A nanobody against an Acinetobacter DUF6953 family protein

The surface this nanobody covers on its target, a DUF6953 family protein from Acinetobacter, comprises a helix, the loop after it and a pair of short strands.

Target sequence: MIQALIARLTSHLAYYKLLNHEELIGILCIEYESAYVTINDQGNQVIDKKLLKAFKKITETTVVWDRAQRAWRLREEHDLVGSRMQ

Starting nanobody: QVQLQESGGGLVQAGGSLRLSCAASGSISSFQLLTWYRQAPGKQREWVATMLSETRLKYASSVEGRFTLSRDNAKNTVYLQMNSLKPEDTAVYYCNLFFFFEKYWGQGTQVTVSS

Predicted complex (target, then binder):
């Protein structure tokens, strides 16, 4: 279940190259009946920590967080080795 | 293109009830997130409740047990039933819809609870 969702997110990254917060929320709402989407006490849409933890673990070597674009993207040759954050 | 319109606000005594409506024009699907916010004079906008799905509803702690979300799919309308109203509930109430990667806002409806 969670593994299939992560494969879907990885397919998004392979095709569109970026995955930001609103896109992730949109995918979950449209395709997964808002699975793993919740609201915090401030009213912000947030993604369940279990999904994020699984995503990060499975994509540890292949996906990085791009700080400038505020989005996940595929790791590139010039990225800092051993760092998820770029 | 989605347009939202709130209605059902008004003046009510403390302990009373009101039902707010958020009606959407255009098509709505069951995977939308619909959120009620409120804003009192001089305060920041405050989250009230969200319909995460038809069966997953979440409420701010200040309204839990008193406010209830429901929907009528035939009318493209979400309702906020507000019971046991307190003067602290006085605010303009706004609905917000997250649909197809975009957010839509209504114009707001005034709720005034007198002591």
């Amino acid at each position: 279940m969670i593994q299939a969702l992560i494969a879907r997110l990885t397919s998004h990254l392979a095709y569109y190259k970026l995955l930001n917060h609103e896109e992730l929320i949109g995918i979950l709402c449209i395709e997964y009946e808002s699975a793993y989407v919740t609201i915090n006490d401030q009213g912000n849409q947030v993604i369940d920590k279990k999904l994020l933890k699984a995503f990060k673990k499975i994509t540890e070597t292949t996906v990085v967080w791009d700080r400038a674009q505020r989005a996940w993207r595929l790791r590139e040759e010039h990225d800092l080795v051993g760092s998820r954050m770029q | 293109q989605v347009q939202l319109q709130e209605s059902g606000g008004g003046l009510v005594q403390a302990g009373g009830s009101l039902r707010l409506s958020c009606a959407a024009s255009g098509s709505i699907s069951s995977f939308q997130l619909l959120t009620w916010y409120r804003q009192a004079p001089g305060k920041q906008r405050e989250w009230v409740a969200t319909m995460l799905s038809e069966t997953r509803l979440k409420y701010a702690s200040s309204v839990e047990g008193r406010f209830t979300l429901s929907r009528d799919n035939a009318k493209n309308t979400v309702y906020l039933q507000m019971n046991s109203l307190k003067p602290e509930d006085t605010a303009v109430y706004y609905c917000n819809l997250f649909f197809f990667f975009e957010k839509y806002w209504g114009q707001g409806t005034q709720v005034t609870v007198s002591s």

Numbering is sequential along each chain, not by an antibody scheme. All structures, and all judgments that binding rises, falls or holds, are computed rather than measured. Each candidate is built on and compared with the template, the best design so far.

The first candidate is L33N+F98Q. The binder's Leu33, in CDR1, rests against the target's Cys29 and Gln45, and its Phe98, in CDR3, against Ile25 and Gly26. This variant is predicted to bind less avidly than the template. No reliable pose emerges, perhaps because polar amides are poor substitutes for hydrophobic packing.

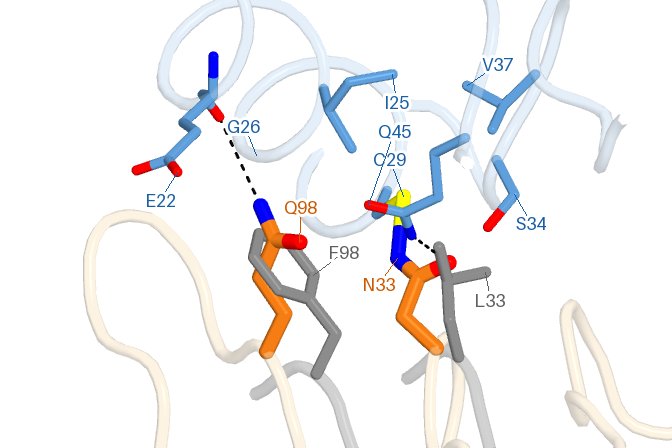
L33N+F98Q near the target's Ile25, Gly26, Cys29 and Gln45, with old side chains gray, new ones orange and target residues blue. In every panel, a dashed line is a polar contact in that particular model; a bond that most other predictions lack is treated as absent in the text.

L33V+F100M changes Leu33 again, along with Phe100, which lies against the target's Ile30. With these applied, binding is predicted to be maintained, and the template stays. Val33 keeps Cys29 but not Gln45, and Met100 only grazes Ile30. The binder's Leu52 gains packing on Ser34 while its Tyr37 and Lys58 lose their hydrogen bonds, suggesting those bonds are somewhat dispensable.

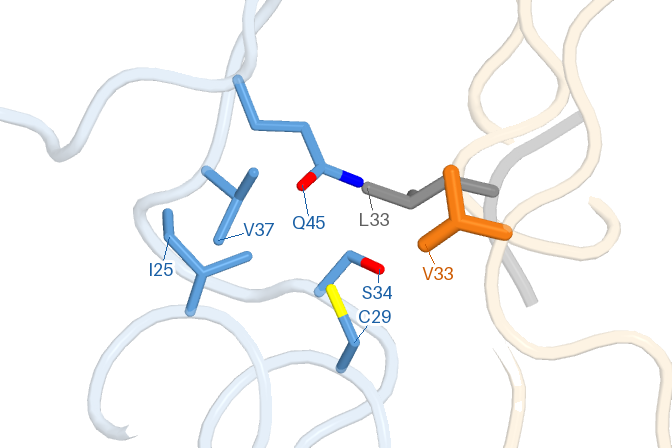
L33V beside the target's Cys29 and Gln45.

T50E+F98P replaces CDR2's Thr50, which touches the target's Ile39, and Phe98. One would expect this variant to bind far more weakly than the template. Its placement is uncertain. Glutamate may put a charge against a hydrocarbon side chain, and proline may distort the backbone.

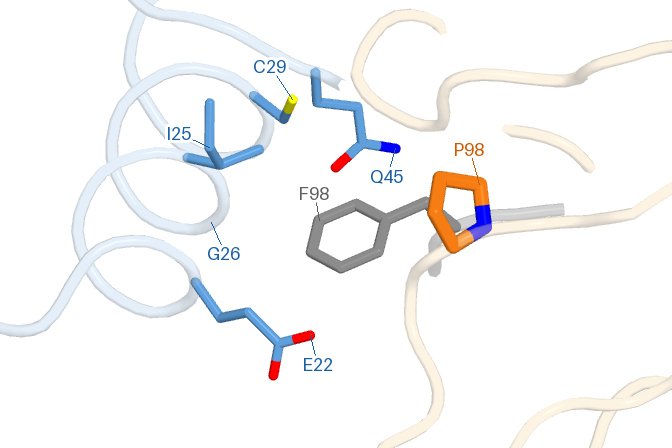
F98P laid onto the template's pose, near the target's Ile25 and Gly26.

L33I+F101L changes Leu33 together with Phe101, which spans Glu23, Gly26 and Ile30 on the target's helix. The variant is predicted to bind about as well as the template, which is retained. Ile33 preserves leucine's contacts, while Leu101 meets Glu22 and Glu23. The binder's Lys58 loses its hydrogen bonds and Phe98 leaves Gly26, but similar hydrophobic side chains apparently suffice.

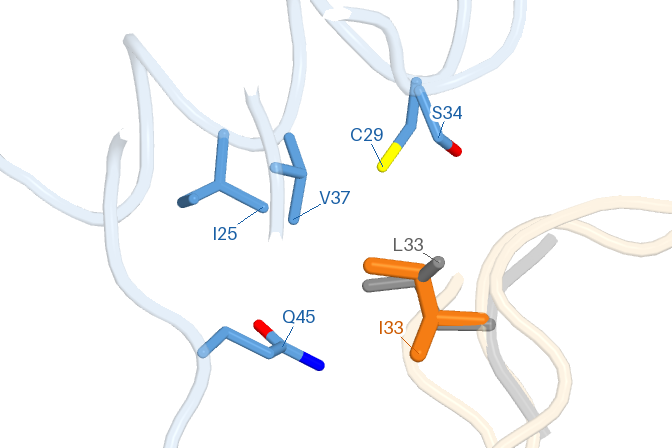
L33I beside the target's Cys29 and Gln45.

T50Y+L52Q alters Thr50 and Leu52. The leucine lies across the target's Val37, Thr38 and Ile39, and its backbone hydrogen-bonds to Ser34. With both mutations, predicted binding is reduced. No convincing pose is found. Tyrosine may crowd Ile39, and glutamine may suit this largely nonpolar strand poorly.

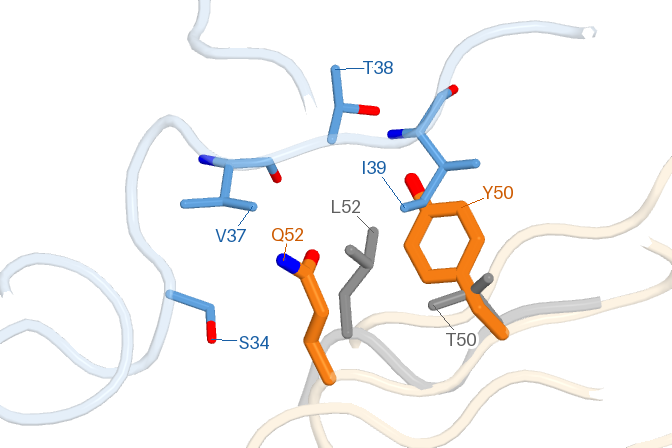
T50Y+L52Q laid onto the template's pose, by the target's Val37, Thr38 and Ile39.

L52I+K58L revisits Leu52 and replaces Lys58, which hydrogen-bonds to the target's Thr38 and the backbone of Ile39. One would expect weaker binding than the template's, and the pose is unresolved. Leucine's side chain cannot make those bonds, but earlier candidates lost them without evident cost, so isoleucine's different branching may matter too.

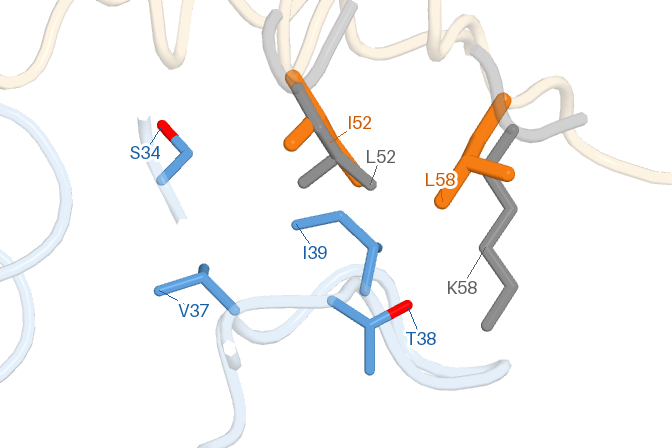
L52I+K58L near the target's Val37, Thr38 and Ile39.

T50L+F98M puts flexible hydrophobic residues where Thr50 meets the target's Ile39 and Phe98 meets its helix. This variant is predicted to bind much less avidly than the template. It has no dependable pose, suggesting that at one or both sites shape matters as well as hydrophobicity.

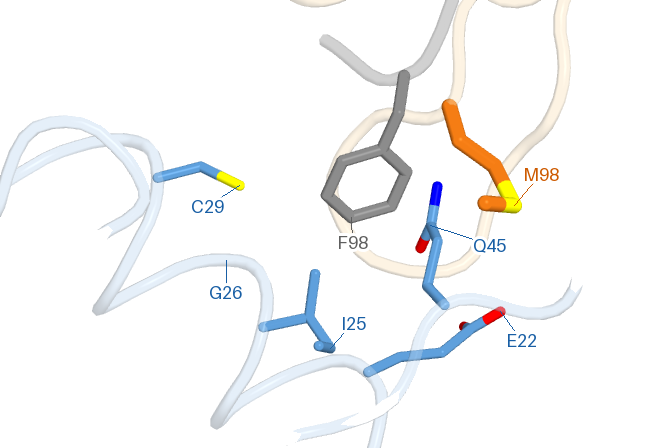
F98M laid onto the template's pose, near the target's Ile25 and Gly26.

L33F+R56K changes Leu33 and Arg56, which hydrogen-bonds to the target's backbone at Ser34 and Val37. With the pair applied, binding is expected to be reduced. The complex cannot be modelled with confidence. Phenylalanine may be too bulky beside Cys29, or lysine may fail to bridge the backbone as arginine's broad tip does.

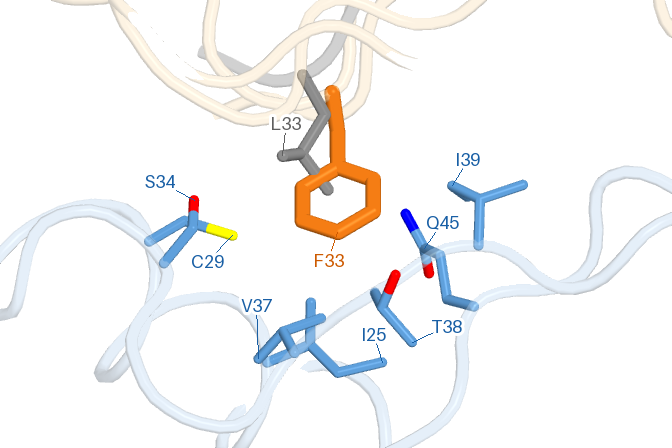
L33F near the target's Cys29, Val37 and Gln45.

L33S+F98R returns to Leu33 and Phe98, which cover the target's Cys29 and Ile25, respectively. Compared with the template, this variant is expected to bind more weakly. Again no pose is trustworthy, and lost hydrophobic packing is a plausible cause.

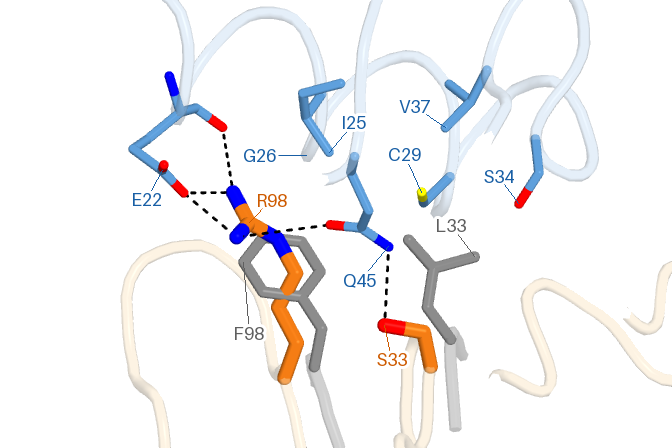
L33S+F98R near the target's Ile25, Gly26, Cys29 and Gln45.

L33I+F100R combines isoleucine in place of Leu33 with arginine in place of Phe100, the neighbor of the target's Ile30. The variant is predicted to bind more avidly, and it becomes the template. Ile33 keeps Cys29 and Gln45, while Arg100 merely brushes Ile30, so the contacts do not explain the gain. Positive charge may suit this glutamate-rich surface, though neither mutation is tested alone.

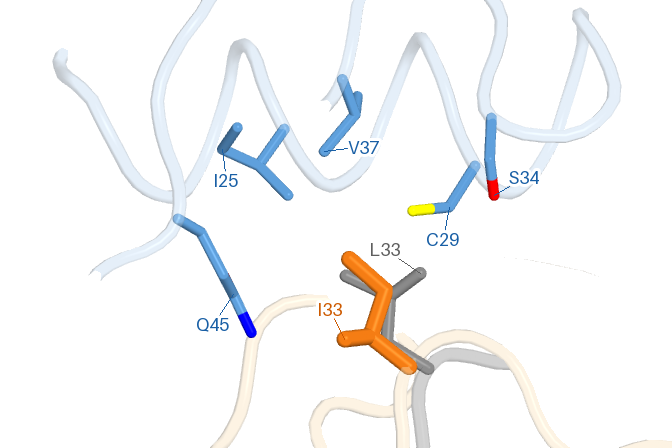
L33I against the target's Cys29 and Gln45.

F31R+Q32Y changes CDR1's Phe31, which has no lasting target contact, and Gln32, which touches the target's Cys29. With these applied, predicted binding is enhanced, and both carry forward. Arg31 packs against the target's Ile30, hydrogen-bonds to its backbone and forms a salt bridge with Glu33. Tyr32 scarcely reaches Cys29, and the binder's Leu52 and Phe101 lose Thr38 and Ile30, respectively. Arginine's new bonds offer a plausible explanation, though tyrosine may contribute.

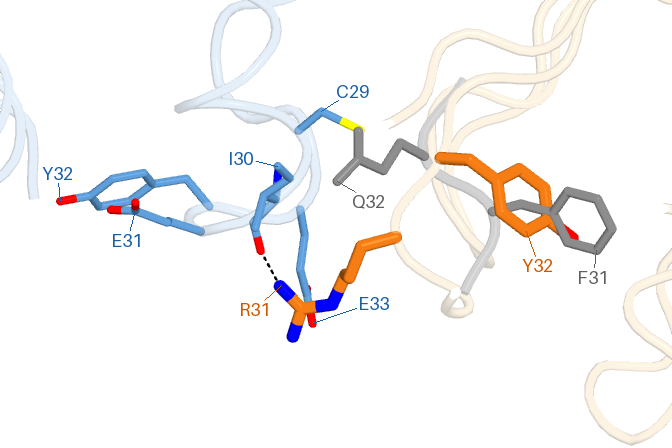
F31R+Q32Y near the target's Cys29, Ile30 and Glu33, with the old binder laid onto the new pose.

R56L+F98Q replaces Arg56, bonded to the target's backbone, and Phe98, seated on its helix. One would expect far weaker binding than the template's. No credible pose remains, possibly because polar bonds and aromatic packing disappear together.

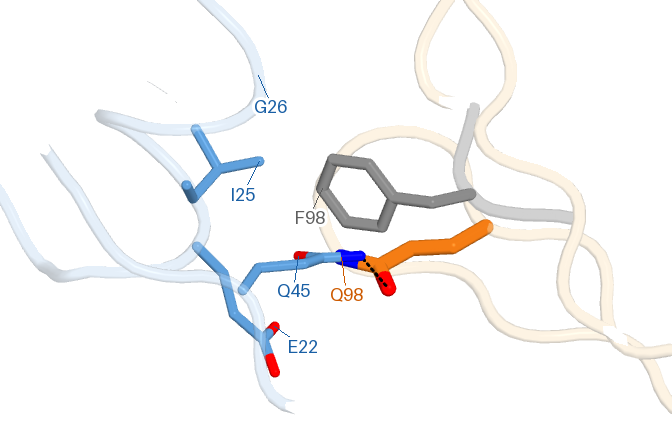
F98Q near the target's Ile25 and Gly26.

R31D+E102A swaps Arg31, partner of the target's Ile30 and Glu33, and Glu102, which makes no steady contact. This variant is predicted to bind far less avidly than the template. Asp31 hardly touches Ile30, the salt bridge and hydrogen bond vanish, and Ala102 stays clear of the target. The binder's Leu52 and Phe101 regain their lost packing, evidently without compensating. Repulsion between Asp31 and Glu33 is a reasonable inference, although E102A could also play a part.

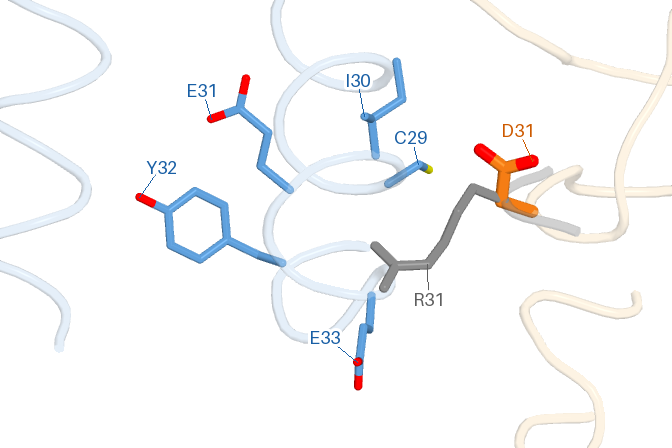
R31D near the target's Ile30, Glu31 and Glu33.

F98A+R100K changes Phe98, on the target's Ile25 and Gly26, and Arg100, at the edge of Ile30. With these applied, binding is expected to be greatly reduced, and the pose is indeterminate. Lysine preserves the charge, so removing the ring seems the likelier cause.

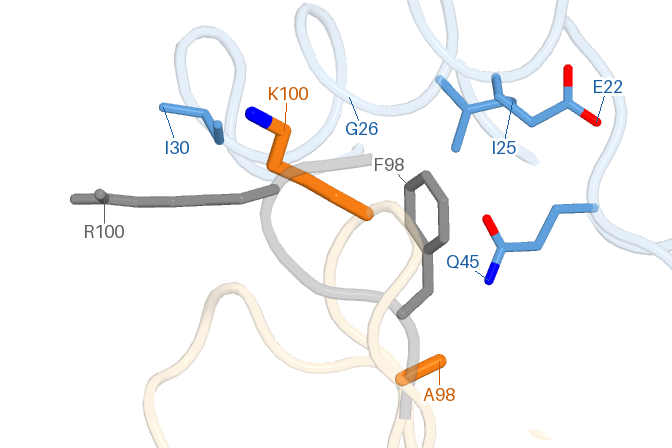
F98A+R100K near the target's Ile25, Gly26 and Ile30.

I33V+L52F alters Ile33, on the target's Cys29 and Gln45, and Leu52, on Val37 and Ile39. One would expect it to bind much more weakly than the template. No firm pose appears. Valine was tolerated in an earlier pairing, so suspicion falls on phenylalanine crowding the strand.

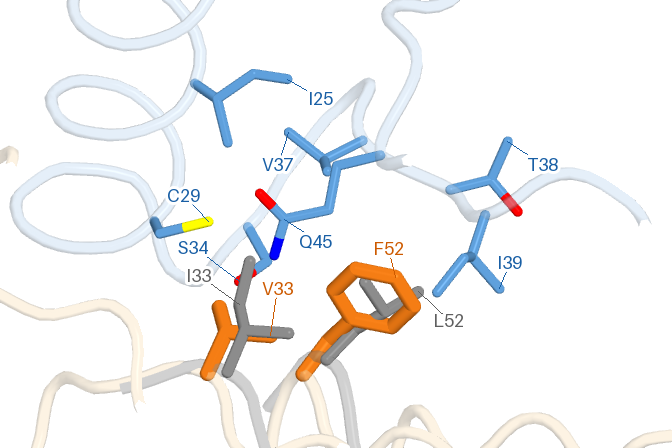
I33V+L52F near the target's Cys29, Val37, Ile39 and Gln45.

S29G+L57M changes the binder's Ser29 and Leu57, neither in steady contact with the target. The variant is predicted to bind more avidly and becomes the template. The new residues also make no lasting contact, but the binder's Arg31 adds packing on Glu33, Leu52 regains Thr38 and Phe101 regains Ile30. The effect may be indirect, through how the loops settle.

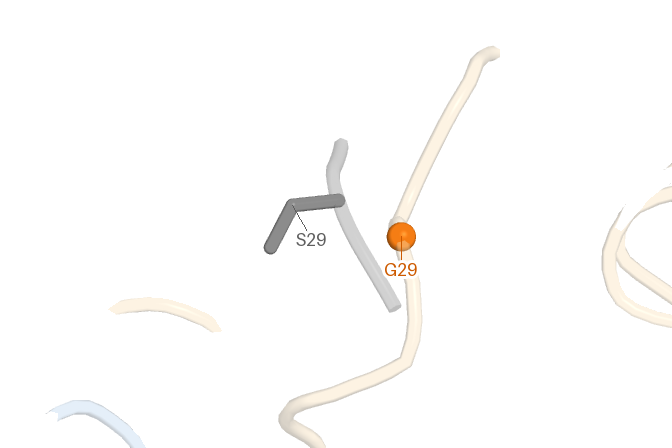
S29G, with no target residue close enough to be drawn.

This last template, carrying S29G+F31R+Q32Y+L33I+L57M+F100R, is the best design overall. It is predicted to bind far better than the starting nanobody, with moderate confidence in its interface.

Final nanobody: QVQLQESGGGLVQAGGSLRLSCAASGSIGSRYILTWYRQAPGKQREWVATMLSETRMKYASSVEGRFTLSRDNAKNTVYLQMNSLKPEDTAVYYCNLFFRFEKYWGQGTQVTVSS

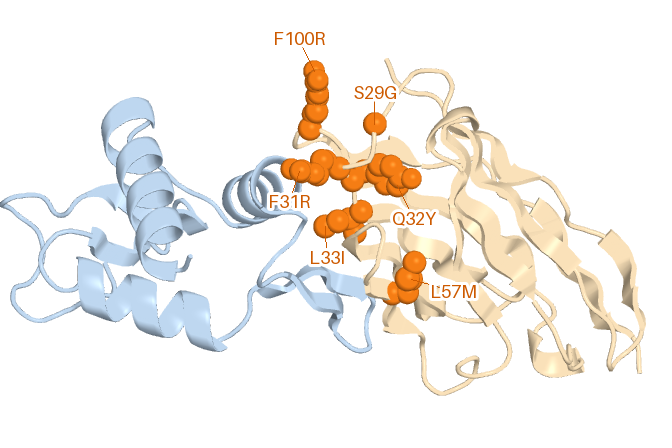
The final complex, with the target pale blue, the binder pale orange and side chains that differ from the start as orange spheres.

The predictions favor hydrophobic cover for the target's helix: Phe98 over Ile25 and Gly26, a branched aliphatic residue such as isoleucine at binder position 33 against Cys29, and phenylalanine, or possibly leucine, at 101. They also favor arginine at 31, reaching the target's Ile30 and Glu33. Binder position 100 needs no ring and accepts arginine.

Along the target's loop and strands, they favor keeping the binder's Thr50 and Leu52 for packing and Arg56 and Lys58 for hydrogen bonds. The framework's Trp47 and Tyr37 also meet the target around Gly43, but were never varied. Since mutations always came in pairs, individual roles remain inferences. With that caution, the predictions argue against replacing Phe98 or Leu52, enlarging Thr50, putting polar or aromatic residues at 33, or placing a negative charge at 31.